# Design review: an antibody Fv against a rosid WD40-like protein

The target was a putative transcription factor of the WD40-like family from rosids, possibly a single domain of it: MFQSLLLDSTGRFCLSGSSDSMIRLWDLGQQRCVHSYAVHTDSVWALASTPTFSHVYSGGRDLFLYLTDLTTRESLLLCQGEHPILQLALDDDSIWVATTDSSVNRWPAEGRNPQKIIQRGAVWGLLKHCGCR

The starting antibody Fv was: VH: DVQLQESGPSLVKPSQTLSLTCSVTGDSITKDVWSWIRKFPGNRLEYMGYVVTKERAKYNPSLKSRISITRDTSKNQYYLDLNSVTTEDTATYYCANRHLTYWGQGTLVTVSA VL: DIVLTQSPATLSVTPGNSVSLSCRASQSIEDFLHWYQQKSHESPRLLIKYASTLVSGIPSRFRGRGRGTRFRLSINSVETEDFGMYFCQQGMSTLRTFGGGTKLEIK

In silico complex, binder last:
Amino acid sequence: MFQSLLLDSTGRFCLSGSSDSMIRLWDLGQQRCVHSYAVHTDSVWALASTPTFSHVYSGGRDLFLYLTDLTTRESLLLCQGEHPILQLALDDDSIWVATTDSSVNRWPAEGRNPQKIIQRGAVWGLLKHCGCR
Amino acid sequence: DVQLQESGPSLVKPSQTLSLTCSVTGDSITKDVWSWIRKFPGNRLEYMGYVVTKERAKYNPSLKSRISITRDTSKNQYYLDLNSVTTEDTATYYCANRHLTYWGQGTLVTVSA
Amino acid sequence: DIVLTQSPATLSVTPGNSVSLSCRASQSIEDFLHWYQQKSHESPRLLIKYASTLVSGIPSRFRGRGRGTRFRLSINSVETEDFGMYFCQQGMSTLRTFGGGTKLEIK
């Protein structure tokens, strides 16, 4: 069952996160799965892609934040948190991570030592459009 | 560079518990998911299971009632405990990350009276 | 459970000749099939990932192909350093499984 969806800017390609722990890349024009990514160990609830649709950040029930190269299919574990990840938002140089404890954390897009920002009760998606951070 | 090194006894008596340690250097164990694999005489490989965080682990069903994989982040180590061993548990034991890109050197454990 | 069956169990070959090894999965694993080499007294070494992608640093004489349930590893012009065990491994399930191995030995 799909748990999350993310369209590319053209609407031709779609990434899905599933309760079977798989991330899948779909070609909607051809109505087929192009690649599967066996990255997570539990449901994938959140996806955010780079603007060029070259990489995807993913998170979910297994507490992991991964960055996956959609072409090479290589994945990098960016962090292992203490709470499941509900939503992700990518701005110019940061990935914002909302977790089940109602915290929002900020990670450098390429870094392994993210700076944590705690924001109780925040609406996760409202800043994605603005680039305010 | 990540490096893994297995340690523990090379000889274990039947019915006892086999306990092994994997020491990880070059990065924190919190940055990957860690597993144990064994190779039997005759060159058959078996994936035993993996550990994620705190007591979250998943085990090969053939070992489920006998196996425990745990970790200690303060020591940057993770562990294998296999209970009630028999001579059929004689194997070379490897630690590795979940994607099997980093492997330890392996340690031979012989189960005999 | 996903079962991987490798054949043949043993291949005897004279250096310079080419060989092909087979791995069959009990159900479709898409291209989540990886090939490892293990020489005596060494840990397994990843050669091919995702059925056909050559790992950096692995000689180009190694080639993988296949999708679904049938996979092959080819070695063109076998060199003396290539002798040892070869294993296929499926990465589709979170619990990995391995094939029974093919021993490549000098004829």

Numbering is sequential along each chain and follows no antibody scheme. All structures and binding effects described here were predicted by a model, and none is an experimental result.

The site spanned strands and loops of the target. In the starting design, the heavy chain faced target Phe64, Gln80 and the loop from Val39 to Thr41. The light chain met target Met22, Ser36 and Ala38, along with the charged neighbours Arg73 and Glu74.

## Trial 1: heavy-chain K31R+V52A

With heavy-chain K31R+V52A, predicted binding was improved over the start, and both replacements were carried forward. Lys31 had grazed target Leu77, and Arg31 was similarly peripheral, brushing target Leu76, Leu77 and Gly121. The smaller Ala52 still rested against target Phe64 but lacked the backbone hydrogen bond that Val52 had made to target Gln80. These contacts did not explain the gain, and neither replacement was tested alone.

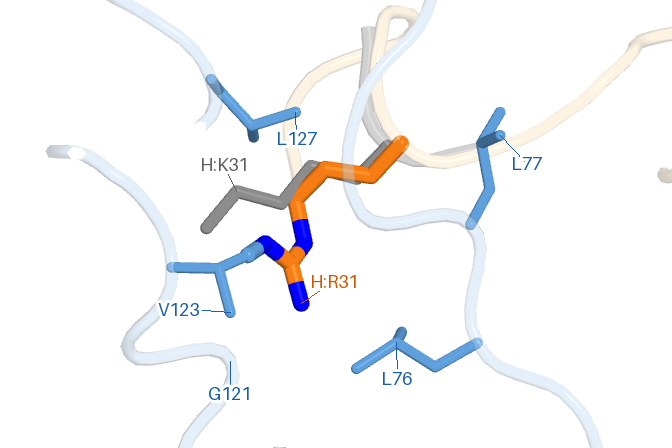
Heavy-chain K31R near target Leu76, Leu77 and Gly121, with the old binder laid onto the new pose, the old side chain gray, the new one orange and target residues blue. These views use one predicted model apiece and draw its polar contacts as dashes; only those that persist from model to model count as bonds in the text.

## Trial 2: heavy-chain R98G + light-chain D31T

Heavy-chain R98G + light-chain D31T was expected to be a much weaker binder than the best design so far. Heavy-chain Arg98 had hydrogen-bonded to the backbone of target Val39, and light-chain Asp31 had formed a salt bridge with target Arg73. The variant could not be placed reliably on the target. Glycine has no side-chain donor and threonine no charge, so either loss may have mattered.

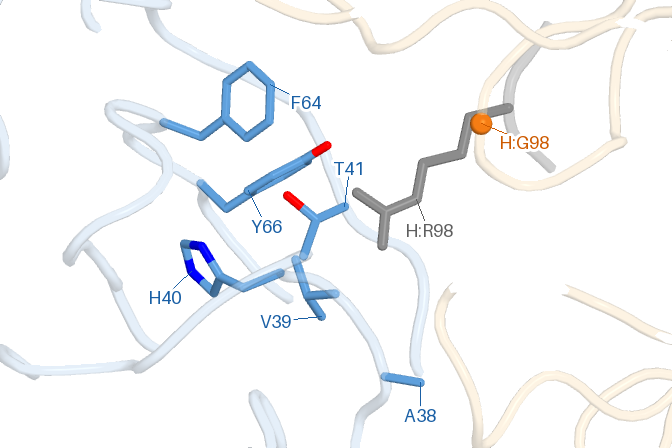
Heavy-chain R98G beside target Ala38 to Thr41, Phe64 and Tyr66.

## Trial 3: heavy-chain T53Q

Heavy-chain T53Q sharply reduced predicted binding. Thr53 had lain against target Gln80, whereas with glutamine the model found no dependable arrangement of the complex. A longer, more flexible side chain may have fitted poorly where compact threonine sat.

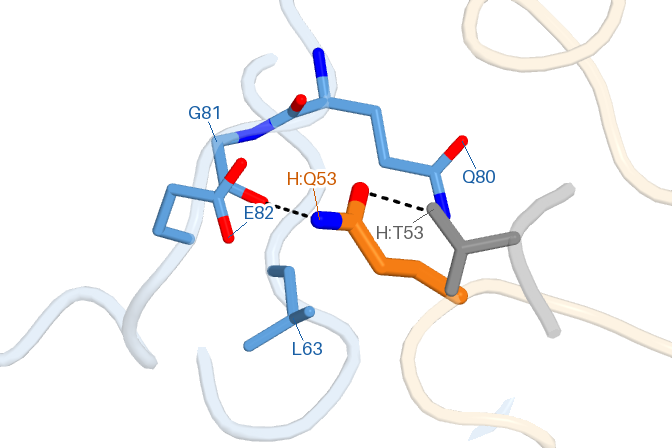
Heavy-chain T53Q with target Leu63, Gln80, Gly81 and Glu82.

## Trial 4: heavy-chain T53N

By the model, heavy-chain T53N made the design less likely to bind. Asn53 stayed against target Gln80 and added hydrogen bonds with it and with the backbone of target Gly81, while heavy-chain Lys54 gained a salt bridge to target Glu82. The contacts alone did not account for the decline. Possibly the new polar bonds failed to repay the cost of shedding water, or threonine's branched shape suited the loop better.

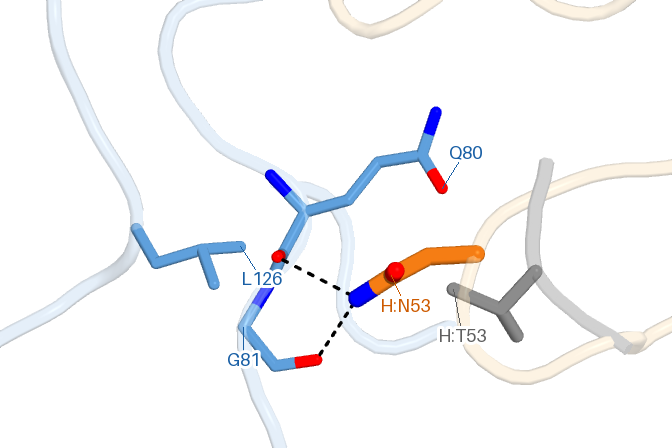
Heavy-chain T53N with target Gln80, Gly81 and Leu126.

## Trial 5: light-chain F32L

Light-chain F32L greatly improved predicted binding and became part of the best design so far. In CDR-L1, Phe32 had pressed against target Met22, Ser36 and Ala38, while Leu32 only skimmed target Met22, Ser36 and Arg73. Less contact thus went with a better prediction. One reading is that the rigid ring crowded this patch, and leucine let the rest of the interface settle.

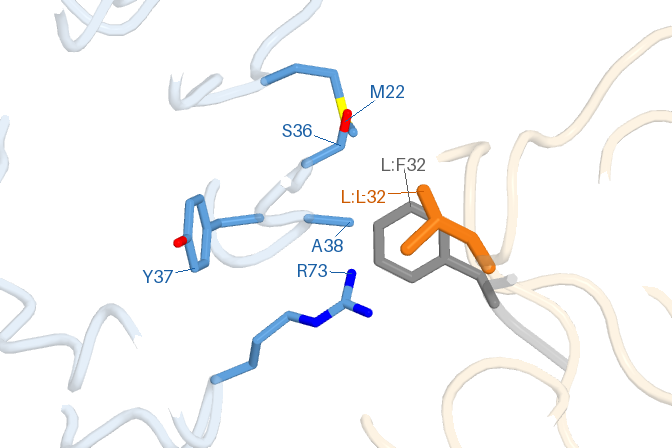
Light-chain F32L among target Met22, Ser36, Ala38 and Arg73.

## Trial 6: heavy-chain R31N + light-chain E30Y

Combining heavy-chain R31N + light-chain E30Y was expected to hurt binding badly. Heavy-chain Arg31 had made only glancing contact with target Leu76 to Leu78 and Gln80. Light-chain Glu30 had held a salt bridge to target Arg24 and a hydrogen bond to target Ser36. No trustworthy complex emerged for the variant. Losing the charge pair was a plausible cause, though the replacements were not separated.

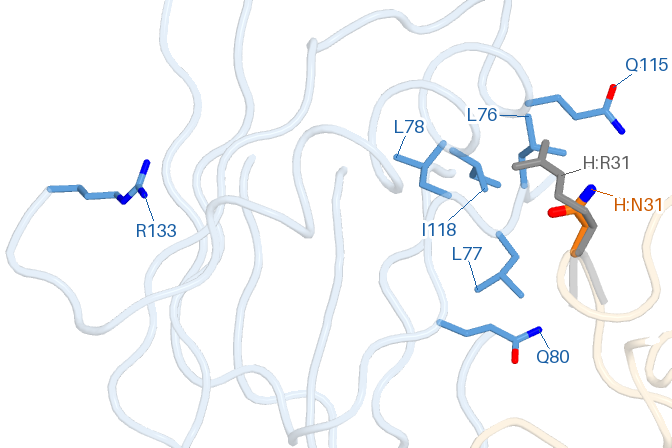
Heavy-chain R31N near target Leu76, Leu77, Leu78 and Gln80.

## Trial 7: heavy-chain V33S

Predicted binding was greatly reduced by heavy-chain V33S. Val33, in CDR-H1, had nestled against target Phe64, but serine only brushed that ring and target Thr41. Heavy-chain Asp32 and Thr53 also lost their backbone hydrogen bonds to target Gln80. A small polar side chain probably covered the ring poorly and loosened the neighbouring loops.

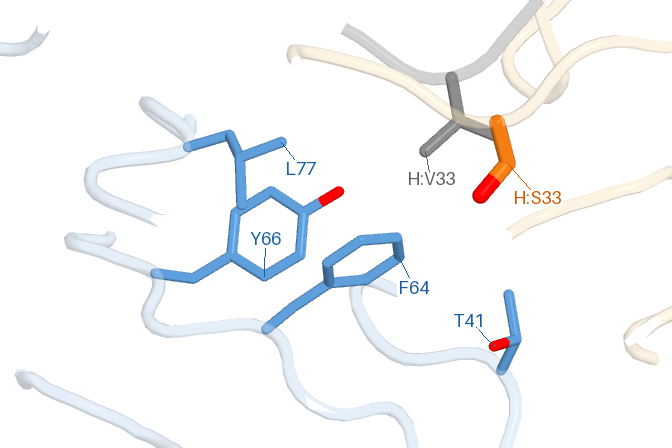
Heavy-chain V33S with target Thr41, Phe64, Tyr66 and Leu77.

## Trial 8: heavy-chain R98Y

Heavy-chain R98Y was expected to give a weaker binder. At this CDR-H3 position, tyrosine kept arginine's contact with target Thr41 but not its hydrogen bond to the backbone of target Val39. Heavy-chain Asp32 lost its bond to target Gln80, and heavy-chain Arg56 came near the like-charged target Arg61. Arginine's long reach and hydrogen-bond donors appeared to suit the exposed loop backbone, consistent with the glycine variant.

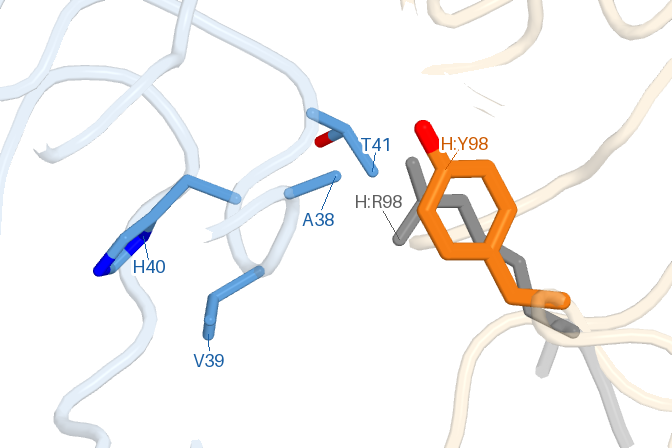
Heavy-chain R98Y beside target Ala38, Val39, His40 and Thr41.

## Trial 9: light-chain K49P+G91P

The light-chain K49P+G91P variant was less likely to bind, by the model. Framework Lys49 had formed a salt bridge with target Glu74, and Pro49 made no lasting contact. In CDR-L3, position 91 grazed target Ala38 both before and after. The lost bridge may have been responsible, but either proline could also have strained the backbone.

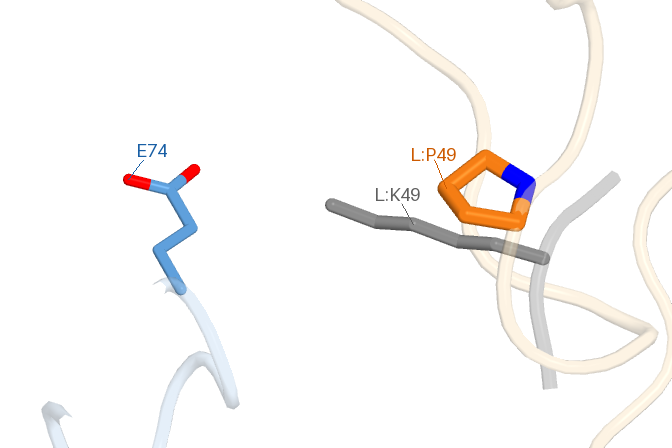
Light-chain K49P with target Glu74.

## Trial 10: heavy-chain V33Y+T53S

Heavy-chain V33Y+T53S left predicted binding far below the best design so far. Position 33 traded its contact with target Phe64 for one with target Thr41. Thr53 had touched target Leu63 and Gln80, with a backbone hydrogen bond to the latter, whereas Ser53 scarcely reached Gln80.

Elsewhere, heavy-chain Asp32 and Arg56 lost hydrogen bonds to target Gln80 and Arg61 respectively, and heavy-chain Arg98 came away from target Thr41. Tyrosine's bulk, the loss of threonine's methyl group, or both may have shifted the heavy chain.

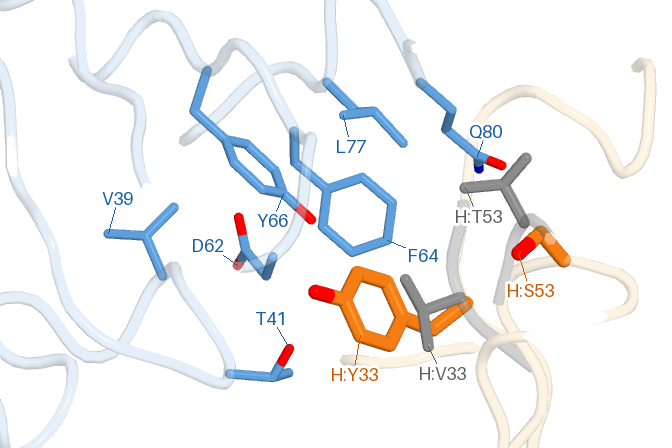
Heavy-chain V33Y+T53S with target Thr41, Phe64, Tyr66 and Gln80.

## Trial 11: heavy-chain S28A

After heavy-chain S28A, predicted binding was essentially unchanged, and the replacement was not kept. Neither serine nor alanine engaged the target steadily from this CDR-H1 position, so the hydroxyl seemed dispensable.

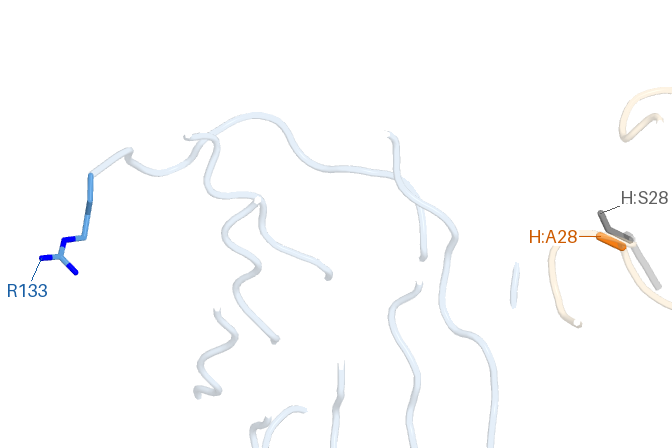
Heavy-chain S28A with target Arg133.

## Trial 12: heavy-chain T30K + light-chain D31S

The model made heavy-chain T30K + light-chain D31S much less likely to bind. Heavy-chain Thr30 had made a backbone hydrogen bond to target Gln80, and light-chain Asp31 had paired with target Arg73. The variant's placement was too uncertain to read contacts from. As in trial 2, removing that aspartate accompanied a large decline, which suggested a role for its charge without isolating it.

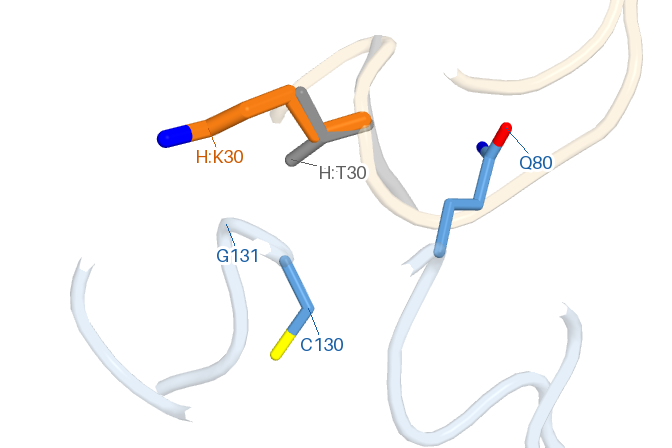
Heavy-chain T30K, laid onto the earlier design's pose, with target Gln80, Cys130 and Gly131.

## Trial 13: heavy-chain T30E + light-chain L32F

Heavy-chain T30E + light-chain L32F was expected to be a far weaker binder. It put a charge where heavy-chain Thr30 had bonded to target Gln80 and restored the ring near target Met22 and Ser36, and no reliable complex resulted. Trial 5 had already shown phenylalanine to be less favorable. Still, the earlier phenylalanine design could be placed on the target, so the glutamate probably did further harm.

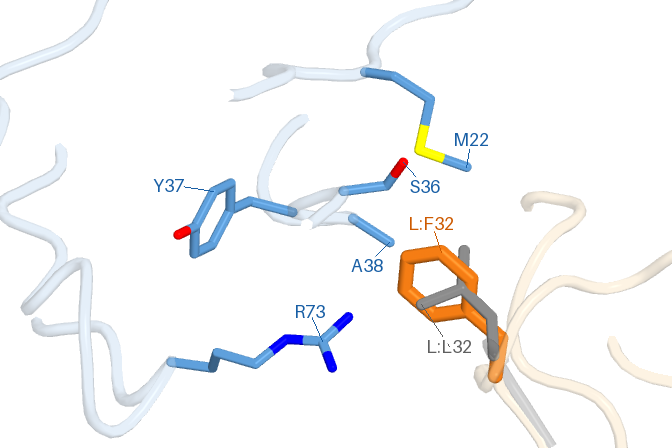
Light-chain L32F among target Met22, Ser36, Ala38 and Arg73.

## Trial 14: heavy-chain D32K + light-chain E30L

A large reduction in predicted binding followed heavy-chain D32K + light-chain E30L. Heavy-chain Asp32 had made a backbone hydrogen bond to target Gln80, and light-chain Glu30 had engaged target Arg24 and Ser36. The model could not settle on a bound arrangement. Leucine cannot supply glutamate's polar bonds, echoing trial 6, but the heavy-chain charge reversal may have contributed too.

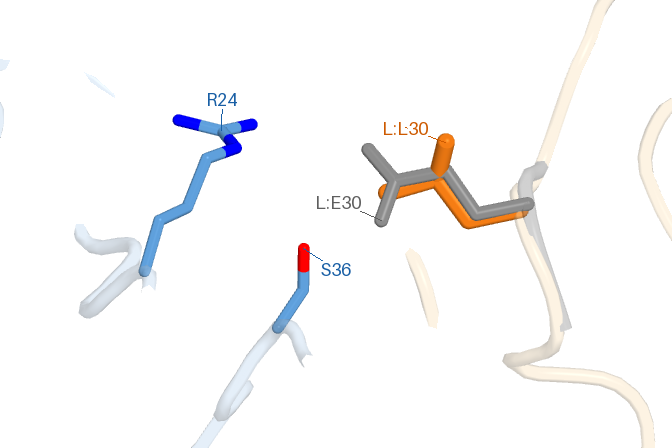
Light-chain E30L, laid onto the earlier design's pose, with target Arg24 and Ser36.

## Trial 15: heavy-chain V33L

Heavy-chain V33L was expected neither to help nor to hurt appreciably, and valine was retained. Leucine lay against target Phe64 as valine had. Set beside the serine and tyrosine variants, this suggested a preference for a medium-sized aliphatic side chain.

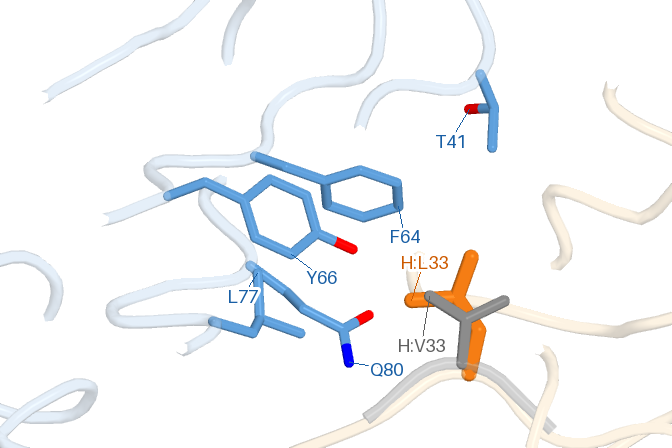
Heavy-chain V33L with target Thr41, Phe64, Tyr66, Leu77 and Gln80.

## The final design: heavy-chain K31R+V52A + light-chain F32L

The best design overall came from trial 5: VH: DVQLQESGPSLVKPSQTLSLTCSVTGDSITRDVWSWIRKFPGNRLEYMGYVATKERAKYNPSLKSRISITRDTSKNQYYLDLNSVTTEDTATYYCANRHLTYWGQGTLVTVSA VL: DIVLTQSPATLSVTPGNSVSLSCRASQSIEDLLHWYQQKSHESPRLLIKYASTLVSGIPSRFRGRGRGTRFRLSINSVETEDFGMYFCQQGMSTLRTFGGGTKLEIK

It was expected to be a much stronger binder than the start, although its modelled interface carried only moderate confidence.

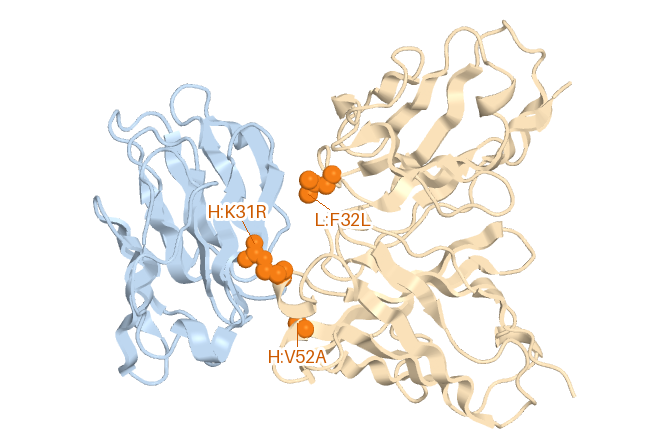
The whole final complex, with the target pale blue, the binder pale orange and the side chains that differ from the start as orange spheres.

## What this target wants from a binder

On the heavy chain, the predictions favored aliphatic cover for target Phe64, with valine or leucine at position 33 and alanine accepted at 52. They preferred threonine at 53, which joined heavy-chain Thr30 and Asp32 in backbone hydrogen bonding to target Gln80. At 98 they favored arginine, reaching the backbone of target Val39.

On the light chain, they clearly favored leucine over phenylalanine at 32. They also supported keeping Glu30, Asp31 and Lys49 opposite target Arg24, Arg73 and Glu74 respectively, although those charges were only ever removed alongside another replacement.

By these predictions, the things to avoid were serine at heavy-chain 33, amide side chains at heavy-chain 53, and the aromatic rings tried at heavy-chain 98 and light-chain 32. With less certainty, they also argued against tyrosine at heavy-chain 33, new or reversed charges at heavy-chain 30 and 32, and prolines at light-chain 49 and 91.